Researcher: The target is a PadR-family transcription regulator N-terminal domain-containing protein: MMNIEEYMKTEITNKLISTPMKLLLIIGLLYEETQEWPGVSEIYTQINRNTHVWYNWQDFFLQQGLIEIKETKSAVGSTKKIVILTEKGRKIYELLKDCMDRLALIENEK

The starting nanobody is: QVQLQESGGGLVQAGGSLRLSCAASGNNFSLNVYGWYRQAPGKEREFVAAITAKGVTLYADSVKGRFTISRDNAKNTVYLQMNSLKPEDTAVYYCASLYSGYWGQGTQVTVSS

Backbone model:
Amino acid sequence: MMNIEEYMKTEITNKLISTPMKLLLIIGLLYEETQEWPGVSEIYTQINRNTHVWYNWQDFFLQQGLIEIKETKSAVGSTKKIVILTEKGRKIYELLKDCMDRLALIENEK
Amino acid sequence: QVQLQESGGGLVQAGGSLRLSCAASGNNFSLNVYGWYRQAPGKEREFVAAITAKGVTLYADSVKGRFTISRDNAKNTVYLQMNSLKPEDTAVYYCASLYSGYWGQGTQVTVSS
Repeated sequence: MMNIEEYMKTEITNKLISTPMKLLLIIGLLYEETQEWPGVSEIYTQINRNTHVWYNWQDFFLQQGLIEIKETKSAVGSTKKIVILTEKGRKIYELLKDCMDRLALIENEK
Repeated sequence: QVQLQESGGGLVQAGGSLRLSCAASGNNFSLNVYGWYRQAPGKEREFVAAITAKGVTLYADSVKGRFTISRDNAKNTVYLQMNSLKPEDTAVYYCASLYSGYWGQGTQVTVSS
């Protein structure tokens, strides 16, 4: 399935991109790969299940209007939280992805 | 997993042209960043050109103005158009996925004087 680490393997990208920028990239990349907005559990998988990393930034993303959280039912009937980038969040994601691509070019120059 | 297959290499006289193709398989071609590298016998592999998902390009100084990298997302293929070829361009040319570190098997380009 999706391996976000493939998109962040360059040394420059991995060290220069802040934690909240990486979280926004994860949400957008998961959507582009699957055409479905990710659940919080899918985000945890991408951050080595360090749940405090997500919860340190969740409220900030909500307060800044970068994400929405929607509740739905899982296949077994439990409540599942889906993380959706807003229009503002998608615009920021697209800028971050383009920046990440350009950093990869610079790192692989020479 | 990404698999990369180069084609289009061969023997050409100096001043001639070749077009290399790199067919990529696997997921997410349109999200990836690709590059061409080359290795002449007894030398280190060197960067030739790269292209981002949105089509931003970068070229080594030695090929700038003569080589053009491009991509066709509908065909999952990356191209290297090589014009005004010189004997110094003789090498095995490799396609690479810059994020995942996968490489093709390479295609030989030989430029005779």

Where do they meet?

Modeller: Mainly along the target helix spanning K97 to N108, with E109 just beyond and E6, Y7, E32 and E33 nearby. Numbering is sequential along each chain, not an antibody scheme. All the structures and binding outcomes here are computed, and none is measured.

Researcher: Take the nanobody substitutions A53→K, L98→Q and S100→W. A53's backbone hydrogen-bonds to target D101, L98 rests on target N108, and S100 touches target E6.

Modeller: That design is predicted to bind far worse. The nanobody shifts: W100 lies against target I4, L29, L30 and E33, Q98 hydrogen-bonds to target M2 and N108, and K53 hardly reaches D101. The new contacts apparently cannot make up for the displacement. The start remains the parent sequence, the best so far, on which each design builds.

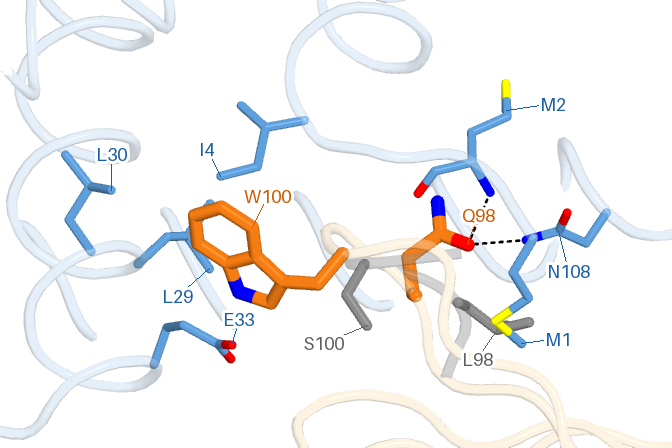
S100→W and L98→Q near target M2, I4, L29, E33 and N108, with the old binder overlaid on the new pose; old side chains are gray, new ones orange and target residues blue. Here and below, any dashes link polar atoms that lie close in one sampled model; the discussion ignores those that don't recur across predictions.

Researcher: What about V33→P, V56→T and S100→Q? The old residues touch target D101, R102 and E6, respectively.

Modeller: Predicted binding is improved, and all three enter the parent sequence. P33 still meets target D101, T56 adds a hydrogen bond to target R102, and Q100 hydrogen-bonds to target E6 and, through its backbone, K9. Polar groups plausibly suit these charged neighbours, though the credit cannot be divided.

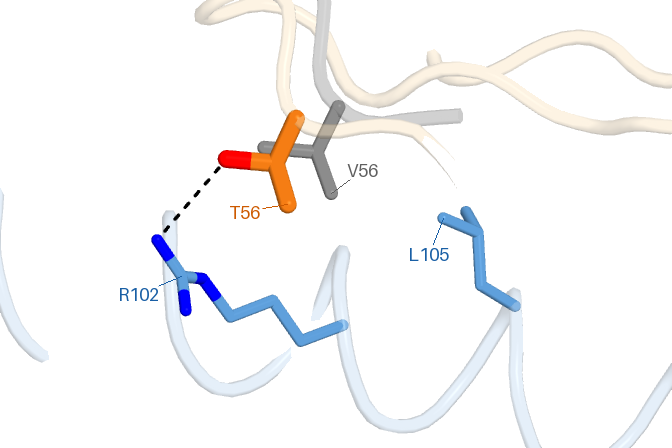
V56→T with target R102 and L105.

Researcher: And T52→I with Y99→N? T52 sits against target D101, R102 and L105. Y99 nestles among target Y7, M100, D101 and A104, hydrogen-bonding to D101 and the helix backbone.

Modeller: The pair is predicted to be very harmful, and no reliable pose emerges. Asparagine probably cannot fill the ring's space, and isoleucine may crowd the helix.

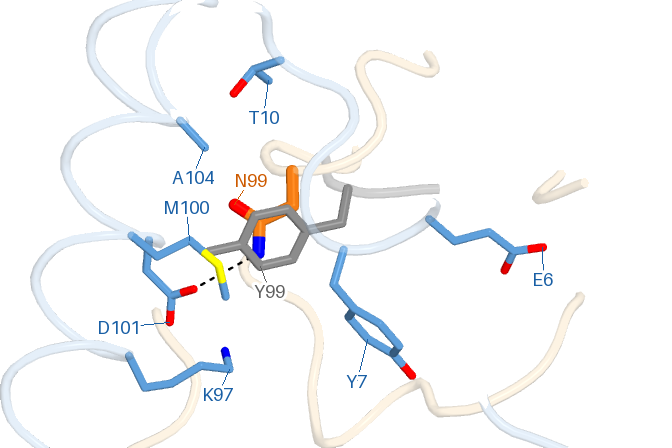
Y99→N with target Y7, M100, D101 and A104.

Researcher: Suppose only L31→E. The leucine leans on target E32, and its backbone hydrogen-bonds to target K97.

Modeller: Predicted binding is sharply reduced. Both contacts survive, but the new carboxylate lies close to that of target E32, so repulsion is the likely cause.

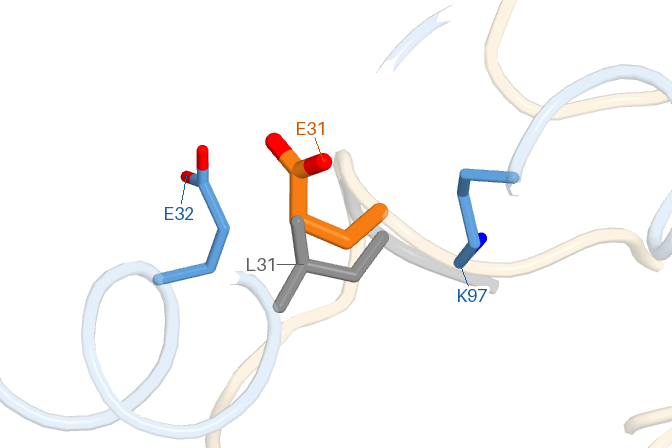
L31→E with target E32 and K97.

Researcher: How about L31→A, T52→P and T57→N? L31 and T52 have the contacts just described, while T57 grazes target L105.

Modeller: This design is predicted to bind far worse, with no dependable placement. Alanine offers target E32 less surface and proline could distort CDR2, but neither effect is isolated.

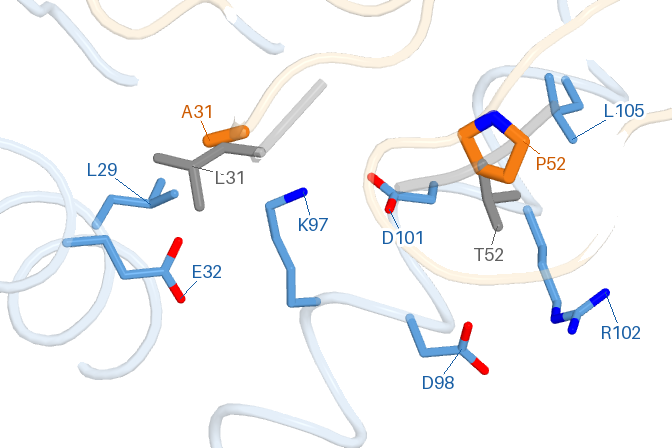
L31→A and T52→P with target E32, K97, D101, R102 and L105.

Researcher: Consider T56→V and Y99→Q. T56 hydrogen-bonds to target R102, and Y99 is lodged between target Y7 and the helix.

Modeller: Predicted binding is greatly reduced. V56 touches R102 without a hydrogen bond. Q99 still reaches target Y7, M100 and A104 but loses D101, as does the backbone of nanobody A53. Since the starting design also has V56, I suspect the missing tyrosine matters more.

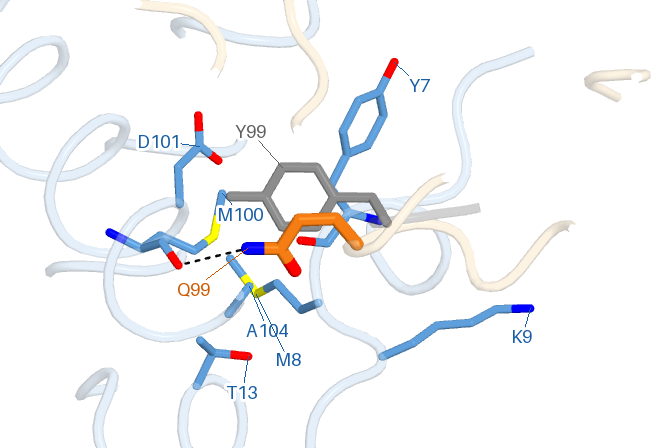
Y99→Q with target Y7, M100, D101 and A104.

Researcher: What of N32→I and L98→Y? N32 just brushes target Y7, and L98 lies on target L105 and N108.

Modeller: Predicted binding is essentially unchanged, so the parent sequence stays. I32 reaches target M2, and Y98 adds target A104 to the leucine's contacts. There seems to be room for a ring, but little reward.

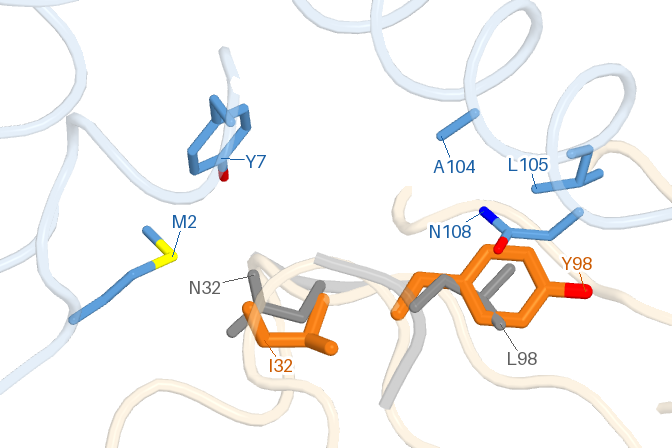
L98→Y and N32→I with target M2, Y7, A104, L105 and N108.

Researcher: Then P33→L, L98→T and Y99→R? P33 and Y99 both meet target D101, while L98 covers target L105 and N108.

Modeller: Together they are predicted to be very harmful, leaving the pose uncertain. Arginine might pair with D101, but probably fits poorly where the flat ring sat. The other substitutions may contribute.

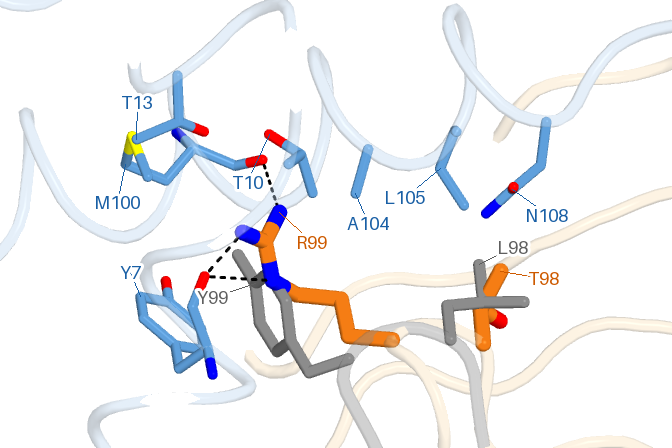
Y99→R and L98→T with target Y7, M100, A104, L105 and N108.

Researcher: And L31→G with Q100→L? L31 contacts target E32 and K97, and Q100 hydrogen-bonds to target E6 and K9.

Modeller: The design is predicted to bind much worse and finds no convincing pose. Glycine removes the side chain that met E32, and leucine's side chain cannot hydrogen-bond to E6. Either could matter.

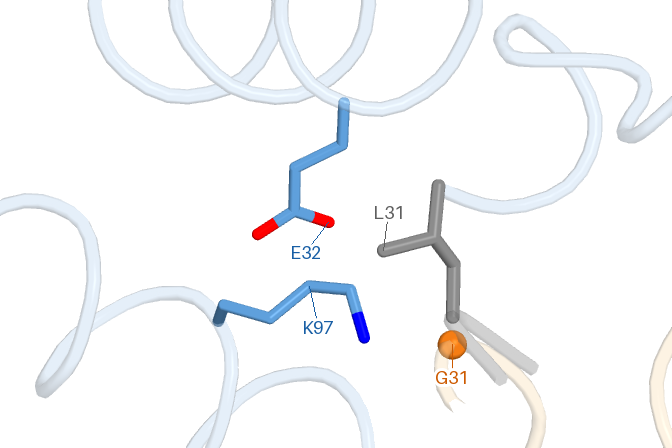
L31→G with target E32 and K97.

Researcher: What happens with A50→I and K54→S? A50 touches target L105, and K54 lies against target D98.

Modeller: Predicted binding is heavily reduced, without a trustworthy pose. Isoleucine may be too large beside L105, while serine gives up a positive charge near D98.

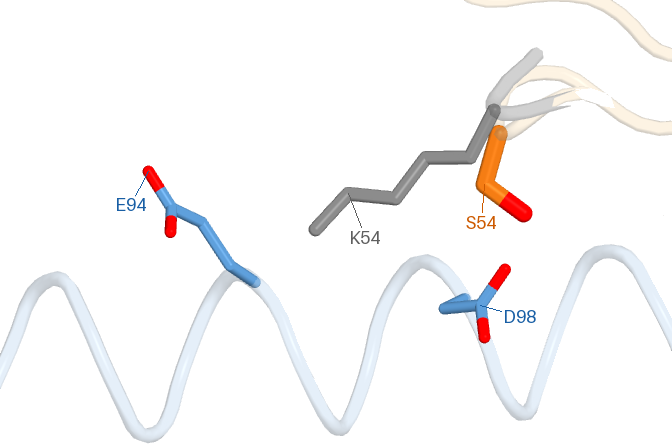
K54→S with target E94 and D98, the variant overlaid on the parent's pose.

Researcher: Take L58→F and L98→T. L58 spans target L105 and E109, and L98 spans target L105 and N108.

Modeller: That is predicted to bind worse. F58 leaves E109 for target R102, keeping L105, while T98 touches target A104 and L105 and bonds to N108 through its backbone. Nanobody T52 loses R102 and L105, and Y37 loses its bond to N108. New hydrogen bonds from T52 and T56 to target D98 apparently do not compensate.

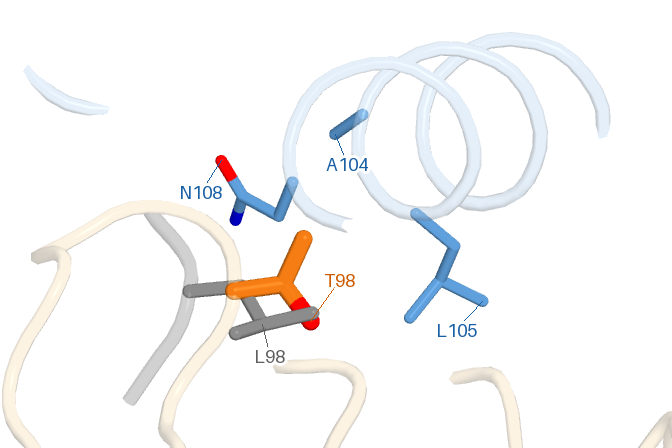
L98→T with target A104, L105 and N108.

Researcher: How do N28→H and L31→F fare? N28 touches target E33, and L31 sits on target E32.

Modeller: They are predicted to be harmless but no real help, and are not kept. H28 has no lasting contact, while F31 spreads over target L29, E32 and E33 and retains the backbone bond to target K97. The gains and losses may cancel.

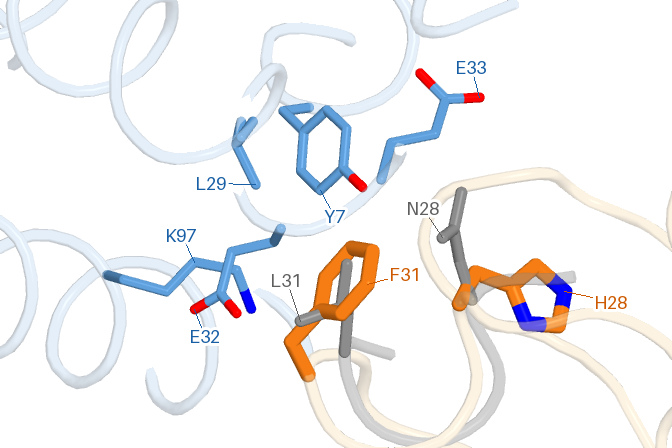
L31→F and N28→H with target Y7, L29, E32, E33 and K97.

Researcher: What about L58→R alone, replacing the leucine on target L105 and E109?

Modeller: It is predicted to be helpful, and joins the parent sequence. Arginine keeps both contacts and adds a salt bridge to E109. Its long stem probably stands in for leucine while its charged tip complements the glutamate.

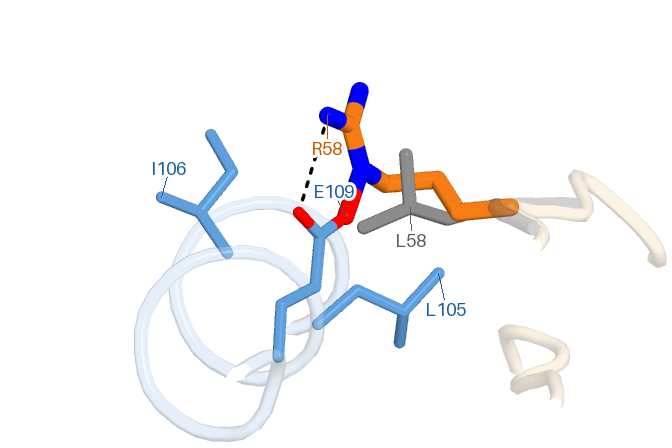
L58→R with target L105, I106 and E109.

Researcher: And L31→I, where leucine meets target E32 and K97?

Modeller: Predicted binding is about the same, and the leucine stays. Isoleucine preserves both contacts, although nanobody Q100 loses its hydrogen bond to target E6. A similarly sized nonpolar side chain seems to serve equally well.

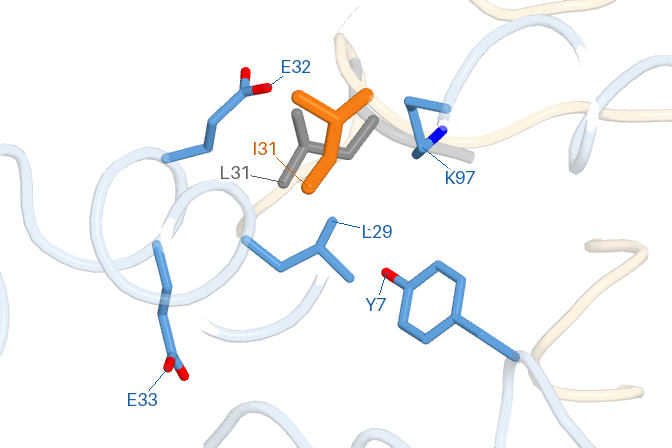
L31→I with target Y7, L29, E32, E33 and K97.

Researcher: Consider L98→K with Y99→R. L98 now touches target A104, L105 and N108, and Y99 still hydrogen-bonds to target M100 and D101.

Modeller: This design is predicted to bind far worse, with no credible pose. Positive charge alone seems insufficient near this acidic surface. Losing the tyrosine is again a likely cause, though lysine may share the blame.

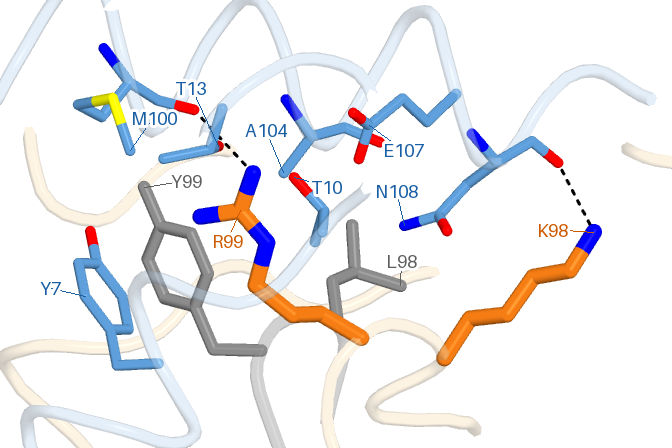
Y99→R and L98→K with target Y7, M100, A104, E107 and N108.

Researcher: What does T52→Y do? The threonine is tucked against target D101, R102 and L105.

Modeller: By itself it is predicted to be very harmful, and the pose becomes unreliable. The ring is probably too bulky so close to the helix. The earlier designs with isoleucine or proline here also fit a preference for threonine's small, polar side chain.

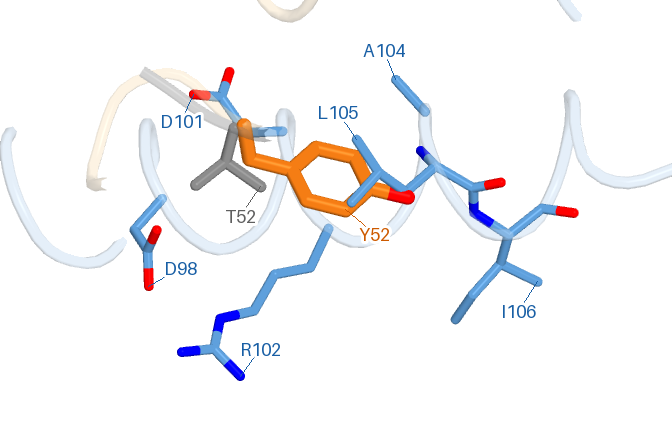
T52→Y with target D98, D101, R102 and L105, the variant overlaid on the parent's pose.

Researcher: And S30→R with L98→G? S30 has no persistent target contact, while L98 covers target A104, L105 and N108.

Modeller: Predicted binding is improved, and both pass into the parent sequence. R30 hydrogen-bonds to the backbone of target E32, while G98 only skims the helix. Nanobody L31 gains target Y7, and P33 and Y37 gain target L105, though T52 loses L105 and N28 loses target E33. Glycine may let the nanobody settle differently, but the arginine could equally explain the gain.

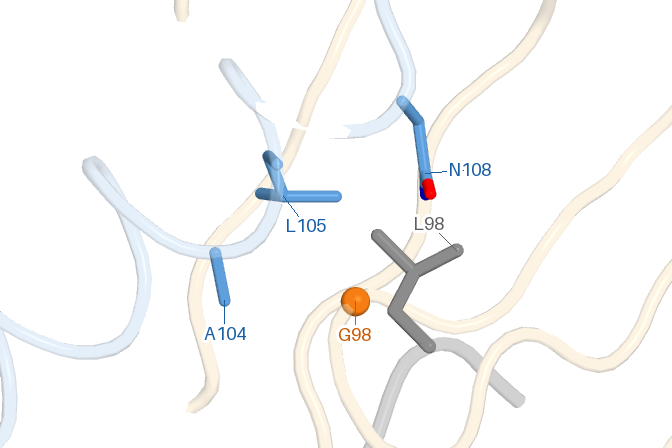
L98→G with target A104, L105 and N108.

Researcher: What about N28→Y, Y34→P and T56→V? N28 now contacts target Y7, Y34 grazes target L105, and T56 hydrogen-bonds to target D98.

Modeller: The combination is predicted to bind far worse, and no pose is well supported. Valine lacks the hydroxyl for D98, proline may disrupt the strand leaving CDR1, and tyrosine may crowd Y7. Their effects cannot be separated.

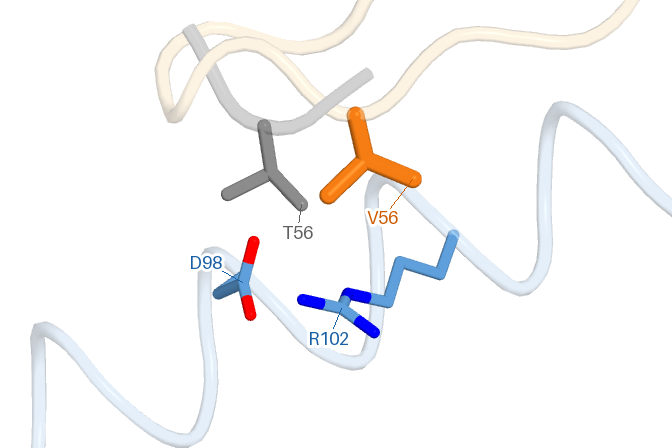
T56→V with target D98 and R102.

Researcher: Which design comes out best overall?

Modeller: The one carrying S30→R, V33→P, V56→T, L58→R, L98→G and S100→Q. It has a confidently modelled interface and is predicted to bind far better than the start: QVQLQESGGGLVQAGGSLRLSCAASGNNFRLNPYGWYRQAPGKEREFVAAITAKGTTRYADSVKGRFTISRDNAKNTVYLQMNSLKPEDTAVYYCASGYQGYWGQGTQVTVSS

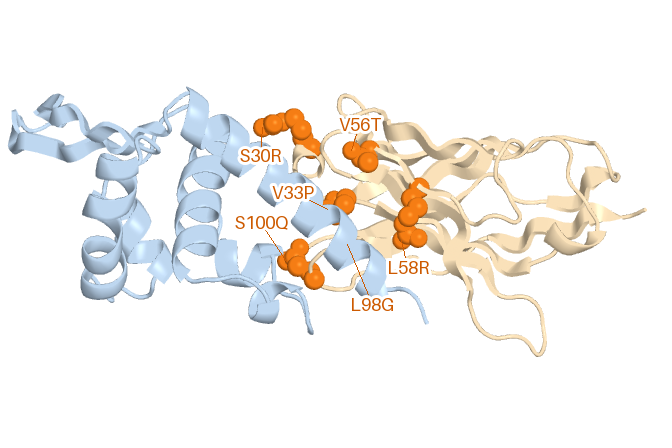
The whole final complex, with the target pale blue, the nanobody pale orange and side chains that differ from the start as orange spheres.

Researcher: So what does this target want from a binder?

Modeller: The predictions favor a close fit along its D98 to E109 stretch. Nanobody Y99 appears central, laying a ring among target Y7, M100 and A104 while hydrogen-bonding to D101. Every design replacing it is predicted to bind far worse, though each includes other substitutions.

On the nanobody, the predictions also favor small, polar threonines at 52 and 56 near target D98 and R102, arginine at 58 opposite target E109, and a sizeable nonpolar residue at 31 beside target E32. R30 with G98, and P33 and Q100 with T56, are supported only as groups. Avoid negative charge at 31 and bulk at 52, and do not assume that extra contacts mean better predicted binding.